The target is an RNA methyltransferase from Muribaculaceae.

Target sequence: MQLTNQMRKDVAALDEARTRRQARLFKAEGQKCVNDTLGHFTLHSLYATAAWAEANDGLVSLAADRMAVVTRRDLERMSHLSTPPQVIAVYDMPKECIPSNIGVDNLALVLDCIQDPGNMGTIMRVADWFGVETVVCSADSADPYSPKAIMASMGSISRVRPVRTDIAGLLQKTEATVCGTFLDGTDLYRSDLPQSGVIVMGSEGHGISDSVASMVDMRLKIPAYPPERNGAESLNVGMATAIIMAEFRRRQMQ

Starting minibinder: MDDLDDFFSRFNDDALERFLKFFSFTEDDFLALARFFDRHGEDFEDFFKFLFGADEFFREFFRRDR

This is the structural model for those sequences.
């Protein structure tokens, strides 16, 4: 197909959440994200340089008549990135599936007000690595389908698709043990962790909200490490998620 | 620790700053992650390489010679 000015504007507009919602579309930018997402969503359109197309014959075949060969300047105008990508894929938004009875036979992750798209993407990578497919987040969390969150997920959106929902309502309905991370919680490494359950991570600034905290059965903390010379801050929530998930999975090998 | 040194050696200062800002990380976050994984028997190198896709992703957006 041939690129039009309207198509360029429409792709650029997907930076805005309202546009994504109204069009039922999202975009993935860059070779890593496109390589890992193509074939996992319904492709709406693909925009790439001639160089990319020559190097990626298999992916060009998957895109078929939905592909446009474009210039780097076209991609710069469509991109949210300061470094222009060689490829942008536009996908149909997948149908939202709100899970029920989470954490009963496996681990589930609940994110309370995780507003940074970079952290959202990192958490998707962590869940992907540890085989946690059920991830839900509060309505005021970052949009997992924002361009920055998609890029930060590095293709994990193909396997881990966080859903924004009423997390307090969801936690109220589950039969599973709900574990939350709190500064005044019990040392993670000295706690008797369940084989399955829900892990709640809160915002770095406010932690877990009061309504969600009232539903937590086990209050956990990552223990303080000896003082660091460079003035340690609270752990990044993505890294904290990795530490907690690693310990849960380590114990599940028994 | 050698794994973190190898990873960070791929960045110049500008590229590292852009990477840390993009993910809202500090270098201390990586040190903490590595220490917890090492202390508790997790394979930090494979996890870290997966988490950040060191070769393909970083060449695309965080190259040293930009």
């Amino acid at each position: 197909m041939q690129l039009t000015n309207q198509m360029r504007k429409d792709v650029a507009a997907l930076d805005e959440a309202r546009t994504r919602r109204q069009a039922r579309l999202f975009k993935a930018e860059g070779q890593k994200c496109v390589n890992d997402t193509l074939g996992h969503f319904t492709l709406h359109s693909l925009y790439a340089t001639a160089a990319w197309a020559e190097a990626n014959d298999g992916l060009v075949s998957l895109a078929a008549d939905r592909m446009a060969v474009v210039t780097r300047r076209d991609l710069e105008r469509m991109s949210h990135l300061s470094t222009p990508p060689q490829v942008i894929a536009v996908y149909d938004m997948p149908k939202e599936c709100i899970p029920s009875n989470i954490g009963v036979d496996n681990l589930a992750l609940v994110l309370d007000c995780i507003q940074d798209p970079g952290n959202m993407g990192t958490i998707m990578r962590v869940a992907d690595w540890f085989g946690v497919e059920t991830v839900v987040c509060s309505a005021d969390s970052a949009d997992p389908y924002s361009p920055k969150a998609i890029m930060a997920s590095m293709g994990s959106i193909s396997r881990v698709r966080p859903v924004r929902t009423d997390i307090a309502g969801l936690l109220q309905k589950t039969e599973a043990t709900v574990c939350g991370t709190f500064l005044d919680g019990t040392d993670l490494y000295r706690s008797d962790l369940p084989q399955s359950g829900v892990i709640v991570m809160g915002s770095e600034g406010h932690g877990i909200s009061d309504s969600v905290a009232s539903m937590v059965d086990m209050r956990l903390k990552i223990p303080a490490y000896p003082p660091e010379r460079n003035g340690a801050e609270s752990l990044n929530v993505g890294m904290a998620t990795a530490i907690i998930m690693a310990e849960f999975r380590r114990r599940q090998m028994q | 620790m050698d794994d973190l040194d190898d990873f960070f050696s791929r960045f110049n200062d500008d590229a590292l700053e852009r990477f840390l800002k993009f993910f809202s990380f500090t270098e201390d976050d990586f040190l903490a992650l590595a220490r917890f994984f090492d202390r508790h028997g997790e394979d930090f190198e494979d996890f870290f390489k997966f988490l950040f896709g060191a070769d393909e992703f970083f060449r695309e957006f965080f190259r040293r010679d930009r």

Every verdict on binding here comes from scoring a predicted interface, so structures and outcomes alike are computed, not measured.

The first mutant changes the binder by F23->Y, F47->M and F50->Y, and is predicted to weaken binding greatly. In the parent (the best design so far), F23 touches target A152 and M154, F47 sits among target W129, F130 and A242, and F50 lies against target R125, D128 and W129. The mutant cannot be placed reliably, so contacts don't identify a culprit.

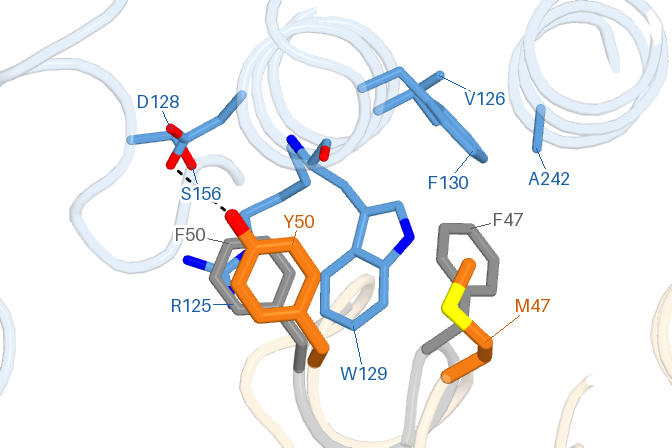
Binder F50->Y and F47->M near target R125, W129 and F130, with old side chains gray, new ones orange and target residues blue. Only one of the repeated predictions is pictured each time, with dashes for its possible hydrogen bonds; the description keeps to bonds found in a majority of the models.

With S24->N, A32->I and R64->F, the modelled interaction gets stronger. Loop residue 24 trades a hydrogen bond to target D116 for one to E204, keeping its backbone bond to N236. On helix 3, isoleucine rests against target L235, which alanine hardly reached. Either could explain the gain, while position 64 makes no lasting contact before or after. All three mutations carry forward.

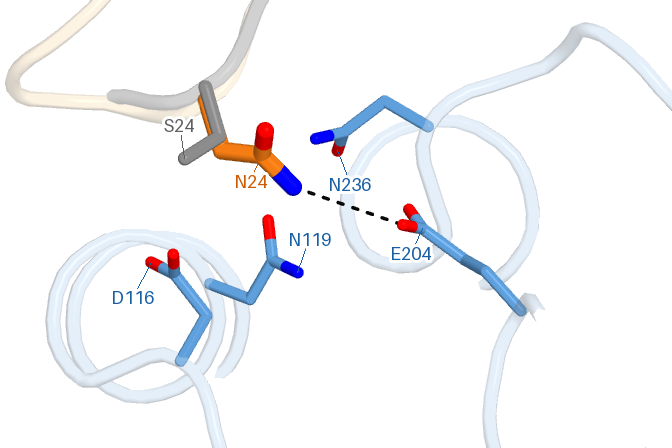
Binder S24->N beside target D116, E204 and N236.

Combining K21->Y, F25->M and F57->M is predicted to destabilize the complex severely. The parent's K21 only grazes target K148, but F25 contacts target T122, N236 and M239, and F57 covers target K32, M151 and M154. Swapping two rigid rings for flexible chains may loosen both patches, though the mutant's placement is too uncertain to tell.

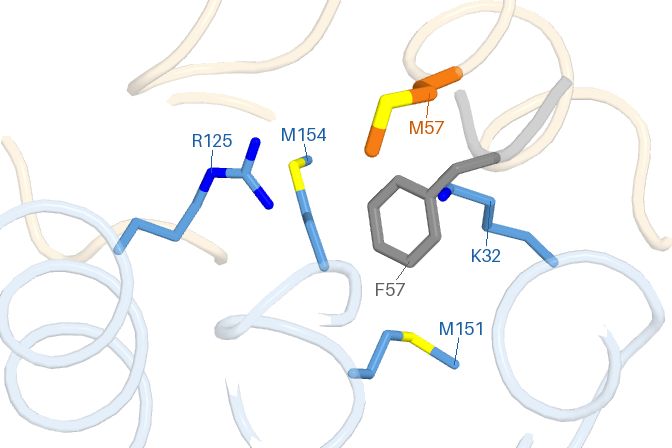
Binder F57->M with target K32, M151 and M154.

The F36->M, F50->L and F61->L mutant is far inferior by the score. It removes a ring from each of three helices: F36 beside target Y189 and I243, F50 beside target W129, and F61 beside target L81 and M151. No dependable pose emerges, but hydrophobicity alone seems insufficient at one or more of these sites.

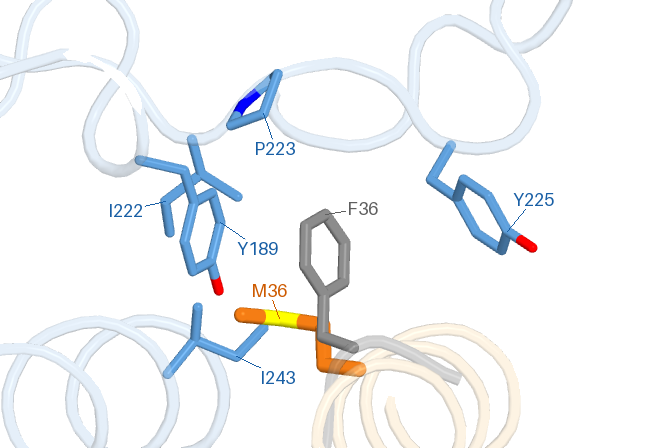
Binder F36->M, overlaid on the parent's pose, near target Y189, P223 and I243.

Introducing F36->W, F50->M and F58->L is predicted to impair binding. W36 gains a hydrogen bond to target Y189 but loses contact with Y225. M50 keeps the backbone bond to target R125 while giving up packing against R125 and D128, and L58 no longer reaches target M154. The lost packing plausibly outweighs the new bond.

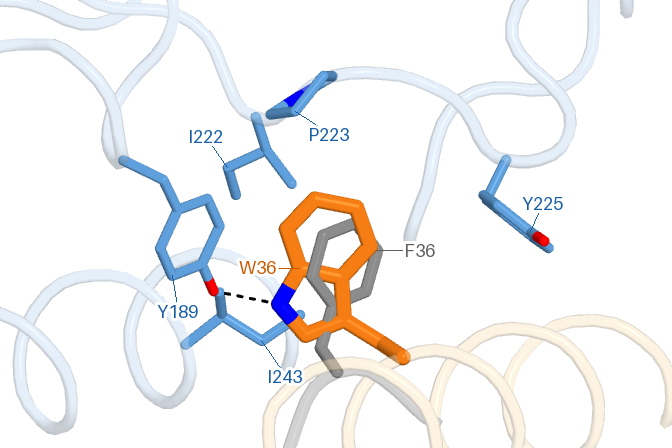
Binder F36->W among target Y189, I222, P223 and Y225.

The pair F36->H and D46->S is predicted to stabilize the complex. Histidine retains most of the phenylalanine's contacts and adds hydrogen bonds to target Y189 and the backbone of P223, suggesting that a compact polar ring suits this partly polar site. Position 46 touches target W129 either way, although shedding its charge may also help. Both mutations join the parent.

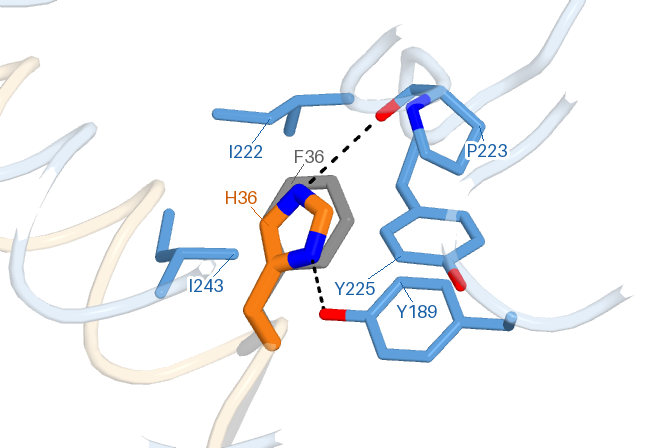
Binder F36->H among target Y189, P223, Y225 and I243.

With F23->Q, H40->F and F57->I, the modelled interaction gets much weaker. Glutamine puts a polar group where F23 met target A152, phenylalanine cannot supply H40's hydrogen bond to target Y225, and isoleucine offers target M151 and M154 less surface. These are inferences from the parent, since the mutant has no trustworthy pose.

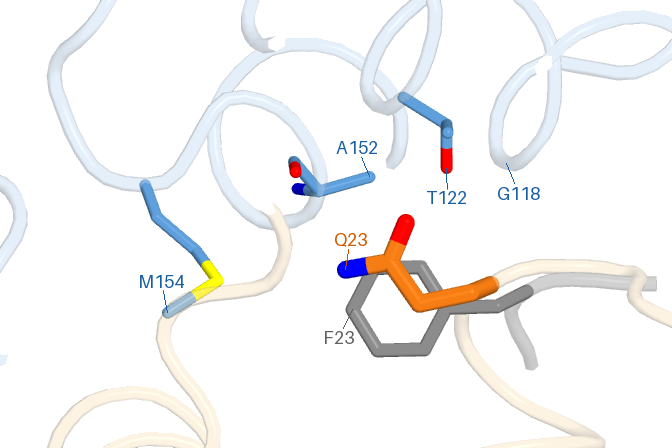
Binder F23->Q, overlaid on the parent's pose, near target T122, A152 and M154.

Together, F25->S and E60->N are predicted to weaken binding. Serine loses the ring's contacts with target T122 and M239 and only brushes N236, probably leaving nonpolar surface uncovered. On helix 5, N60 loses the hydrogen bond to the backbone of target Q31 and just skims T83.

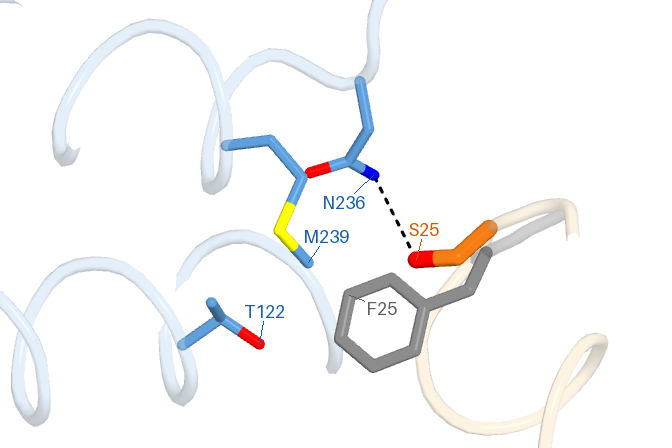
Binder F25->S facing target T122, N236 and M239.

A mutant carrying F22->D and F58->L is predicted to impair binding heavily. The parent's F22 lies across target K148, M151 and A152, and F58 meets target M154. The new arrangement is uncertain, but F58->L appeared earlier in a milder loss, which casts suspicion on the short, charged aspartate facing a largely nonpolar patch.

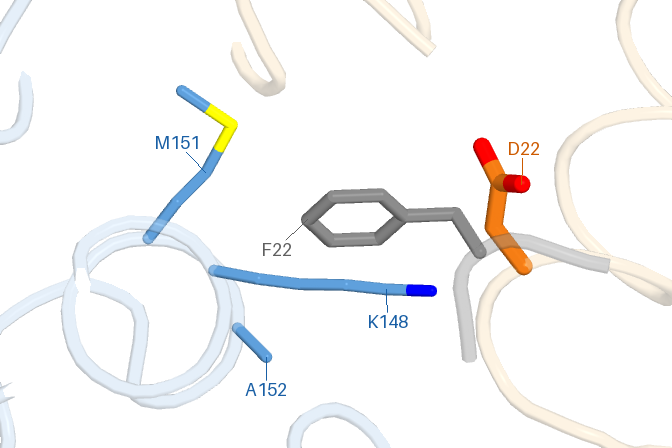
Binder F22->D beside target K148, M151 and A152.

Pairing D29->A with F50->E gives a design far inferior by the score. Alanine cannot make D29's hydrogen bond to the backbone of target N236. Glutamate replaces the ring against target W129 and could be repelled by neighboring D128. Without a reliable model of this complex, both remain guesses.

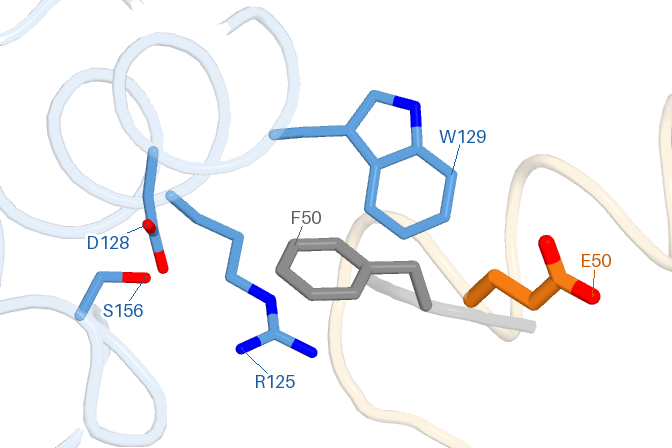
Binder F50->E near target R125, D128 and W129.

The mutations D28->R, R35->Y and H40->R leave predicted binding essentially unchanged. R28 and R40 form salt bridges with target E233 and E247 respectively, but R28 also approaches target R229, and R40 approaches target R250 and R251. Y35 keeps the contact with target Y225. Attraction and repulsion may roughly cancel, and the parent is kept.

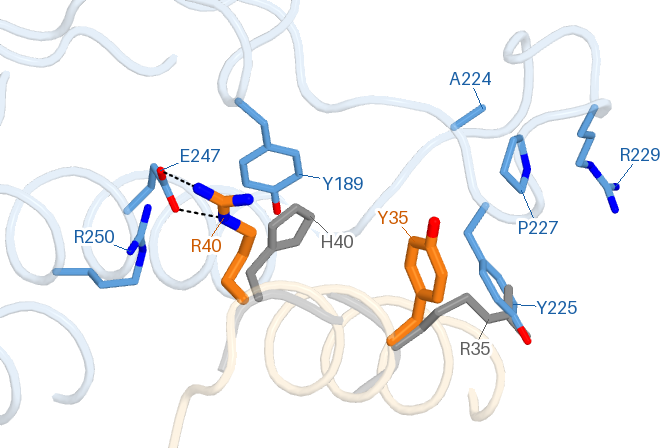
Binder H40->R and R35->Y with target Y189, Y225, E247 and R250.

Making F23->L, H36->L and F50->A is predicted to destabilize the complex greatly. Leucine cannot reproduce H36's hydrogen bonds to target Y189 and P223, and the rings facing target A152 and W129 both disappear. The mutant's position is unresolved, and any of these losses could matter.

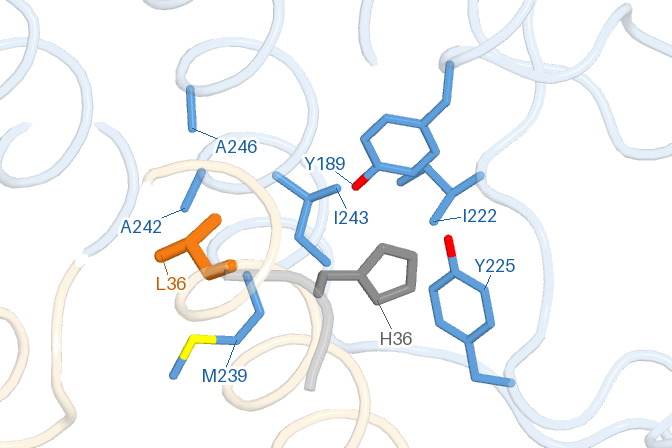
Binder H36->L, overlaid on the parent's pose, near target Y189, Y225 and I243.

After F22->A, F25->M and D29->E, the modelled interaction is far weaker. Alanine removes most of the side chain that covered target M151 and A152. F25 and D29 both meet target N236 in the parent, where a flexible methionine and a longer acid might fit poorly, but no firm pose confirms this.

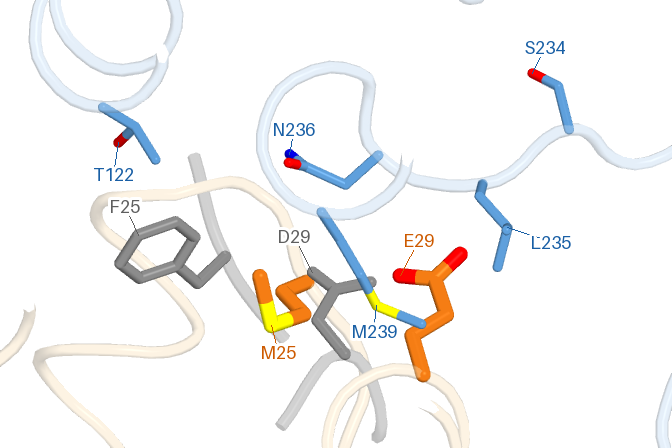
Binder D29->E and F25->M around target L235, N236 and M239.

The F50->Y and F61->I mutant is inferior by the score. Tyrosine stays against target R125 and W129 and adds hydrogen bonds to D128 and S156. Isoleucine keeps target L81 and M151 but loses G30 and P85. The cost could lie in that reduced coverage, or in taking the tyrosine hydroxyl out of water.

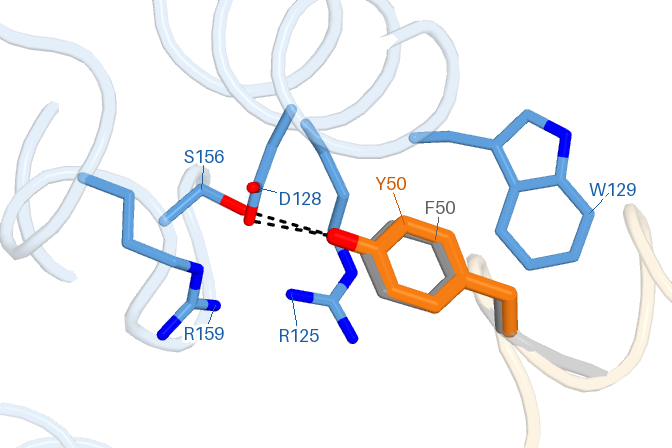
Binder F50->Y with target R125, D128, W129 and S156.

Combining F23->I and D28->H is predicted to weaken binding sharply. I23 leaves target A152 and only grazes G118, N119 and T122, while H28 makes no stable contact. Nearby, binder F22 and N24 lose their hydrogen bonds to target K148 and E204. Since D28 merely sat near a like charge, target E233, the branched isoleucine unsettling this segment seems the likelier cause.

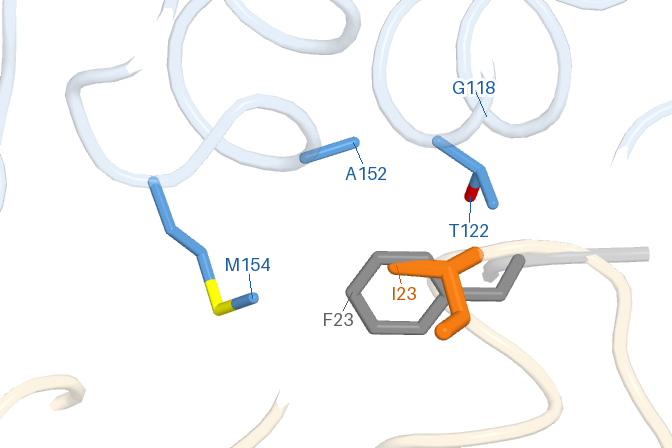
Binder F23->I near target G118, T122 and A152.

The set F25->I, H40->R and F50->Y is predicted to impair binding. I25 retains target N236 and M239 but misses T122. R40 again pairs with target E247 close to two arginines, and Y50 again bonds to target D128 and S156. These additions apparently fail to offset the losses, which include binder N24's bond to target E204 and binder F30's contact with target M239.

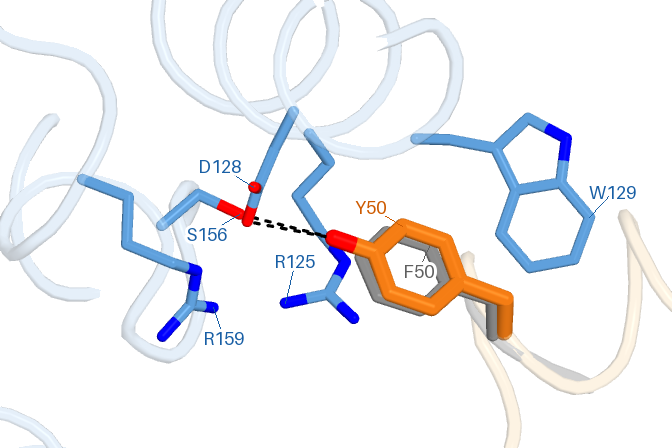
Binder F50->Y beside target D128, W129, S156 and R159.

The best design overall carries S24->N, A32->I, F36->H, D46->S and R64->F, and is far superior to the start by the score.

Its sequence: MDDLDDFFSRFNDDALERFLKFFNFTEDDFLILARHFDRHGEDFESFFKFLFGADEFFREFFRFDR

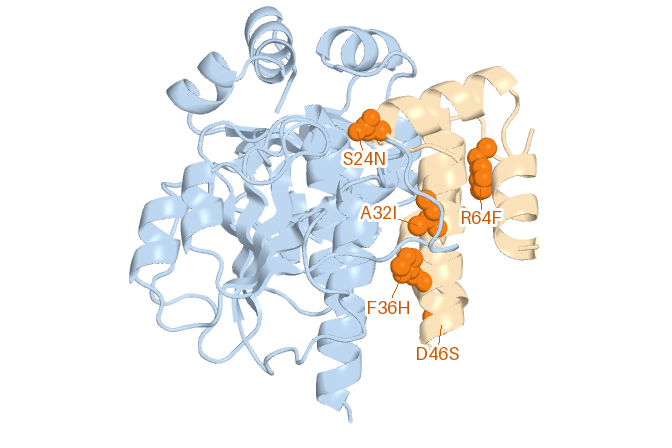
The whole final complex, with the target pale blue, the binder pale orange and side chains that differ from the start as orange spheres.

For this target, the predictions favor a broad aromatic face. Binder F22 and F23 cover the area around target A152, binder F25 meets target T122 and M239, and binder F47 and F50 lie against target W129. On helix 5, F57, F58 and F61 cover the target's M151 and M154 patch. Every mutant replacing any of these phenylalanines fares worse, although none was changed alone.

Around that face, the predictions favor compact polar side chains with a definite partner: N24 for target E204, D29 for the backbone of target N236, and H36 for target Y189 and P223. A hydrophobic residue at 32, large enough to reach target L235, also appears useful. They argue against making the phenylalanines smaller, more flexible or charged, and against giving up packing for extra hydrogen bonds. New salt bridges beside the target's arginines bring no clear predicted gain.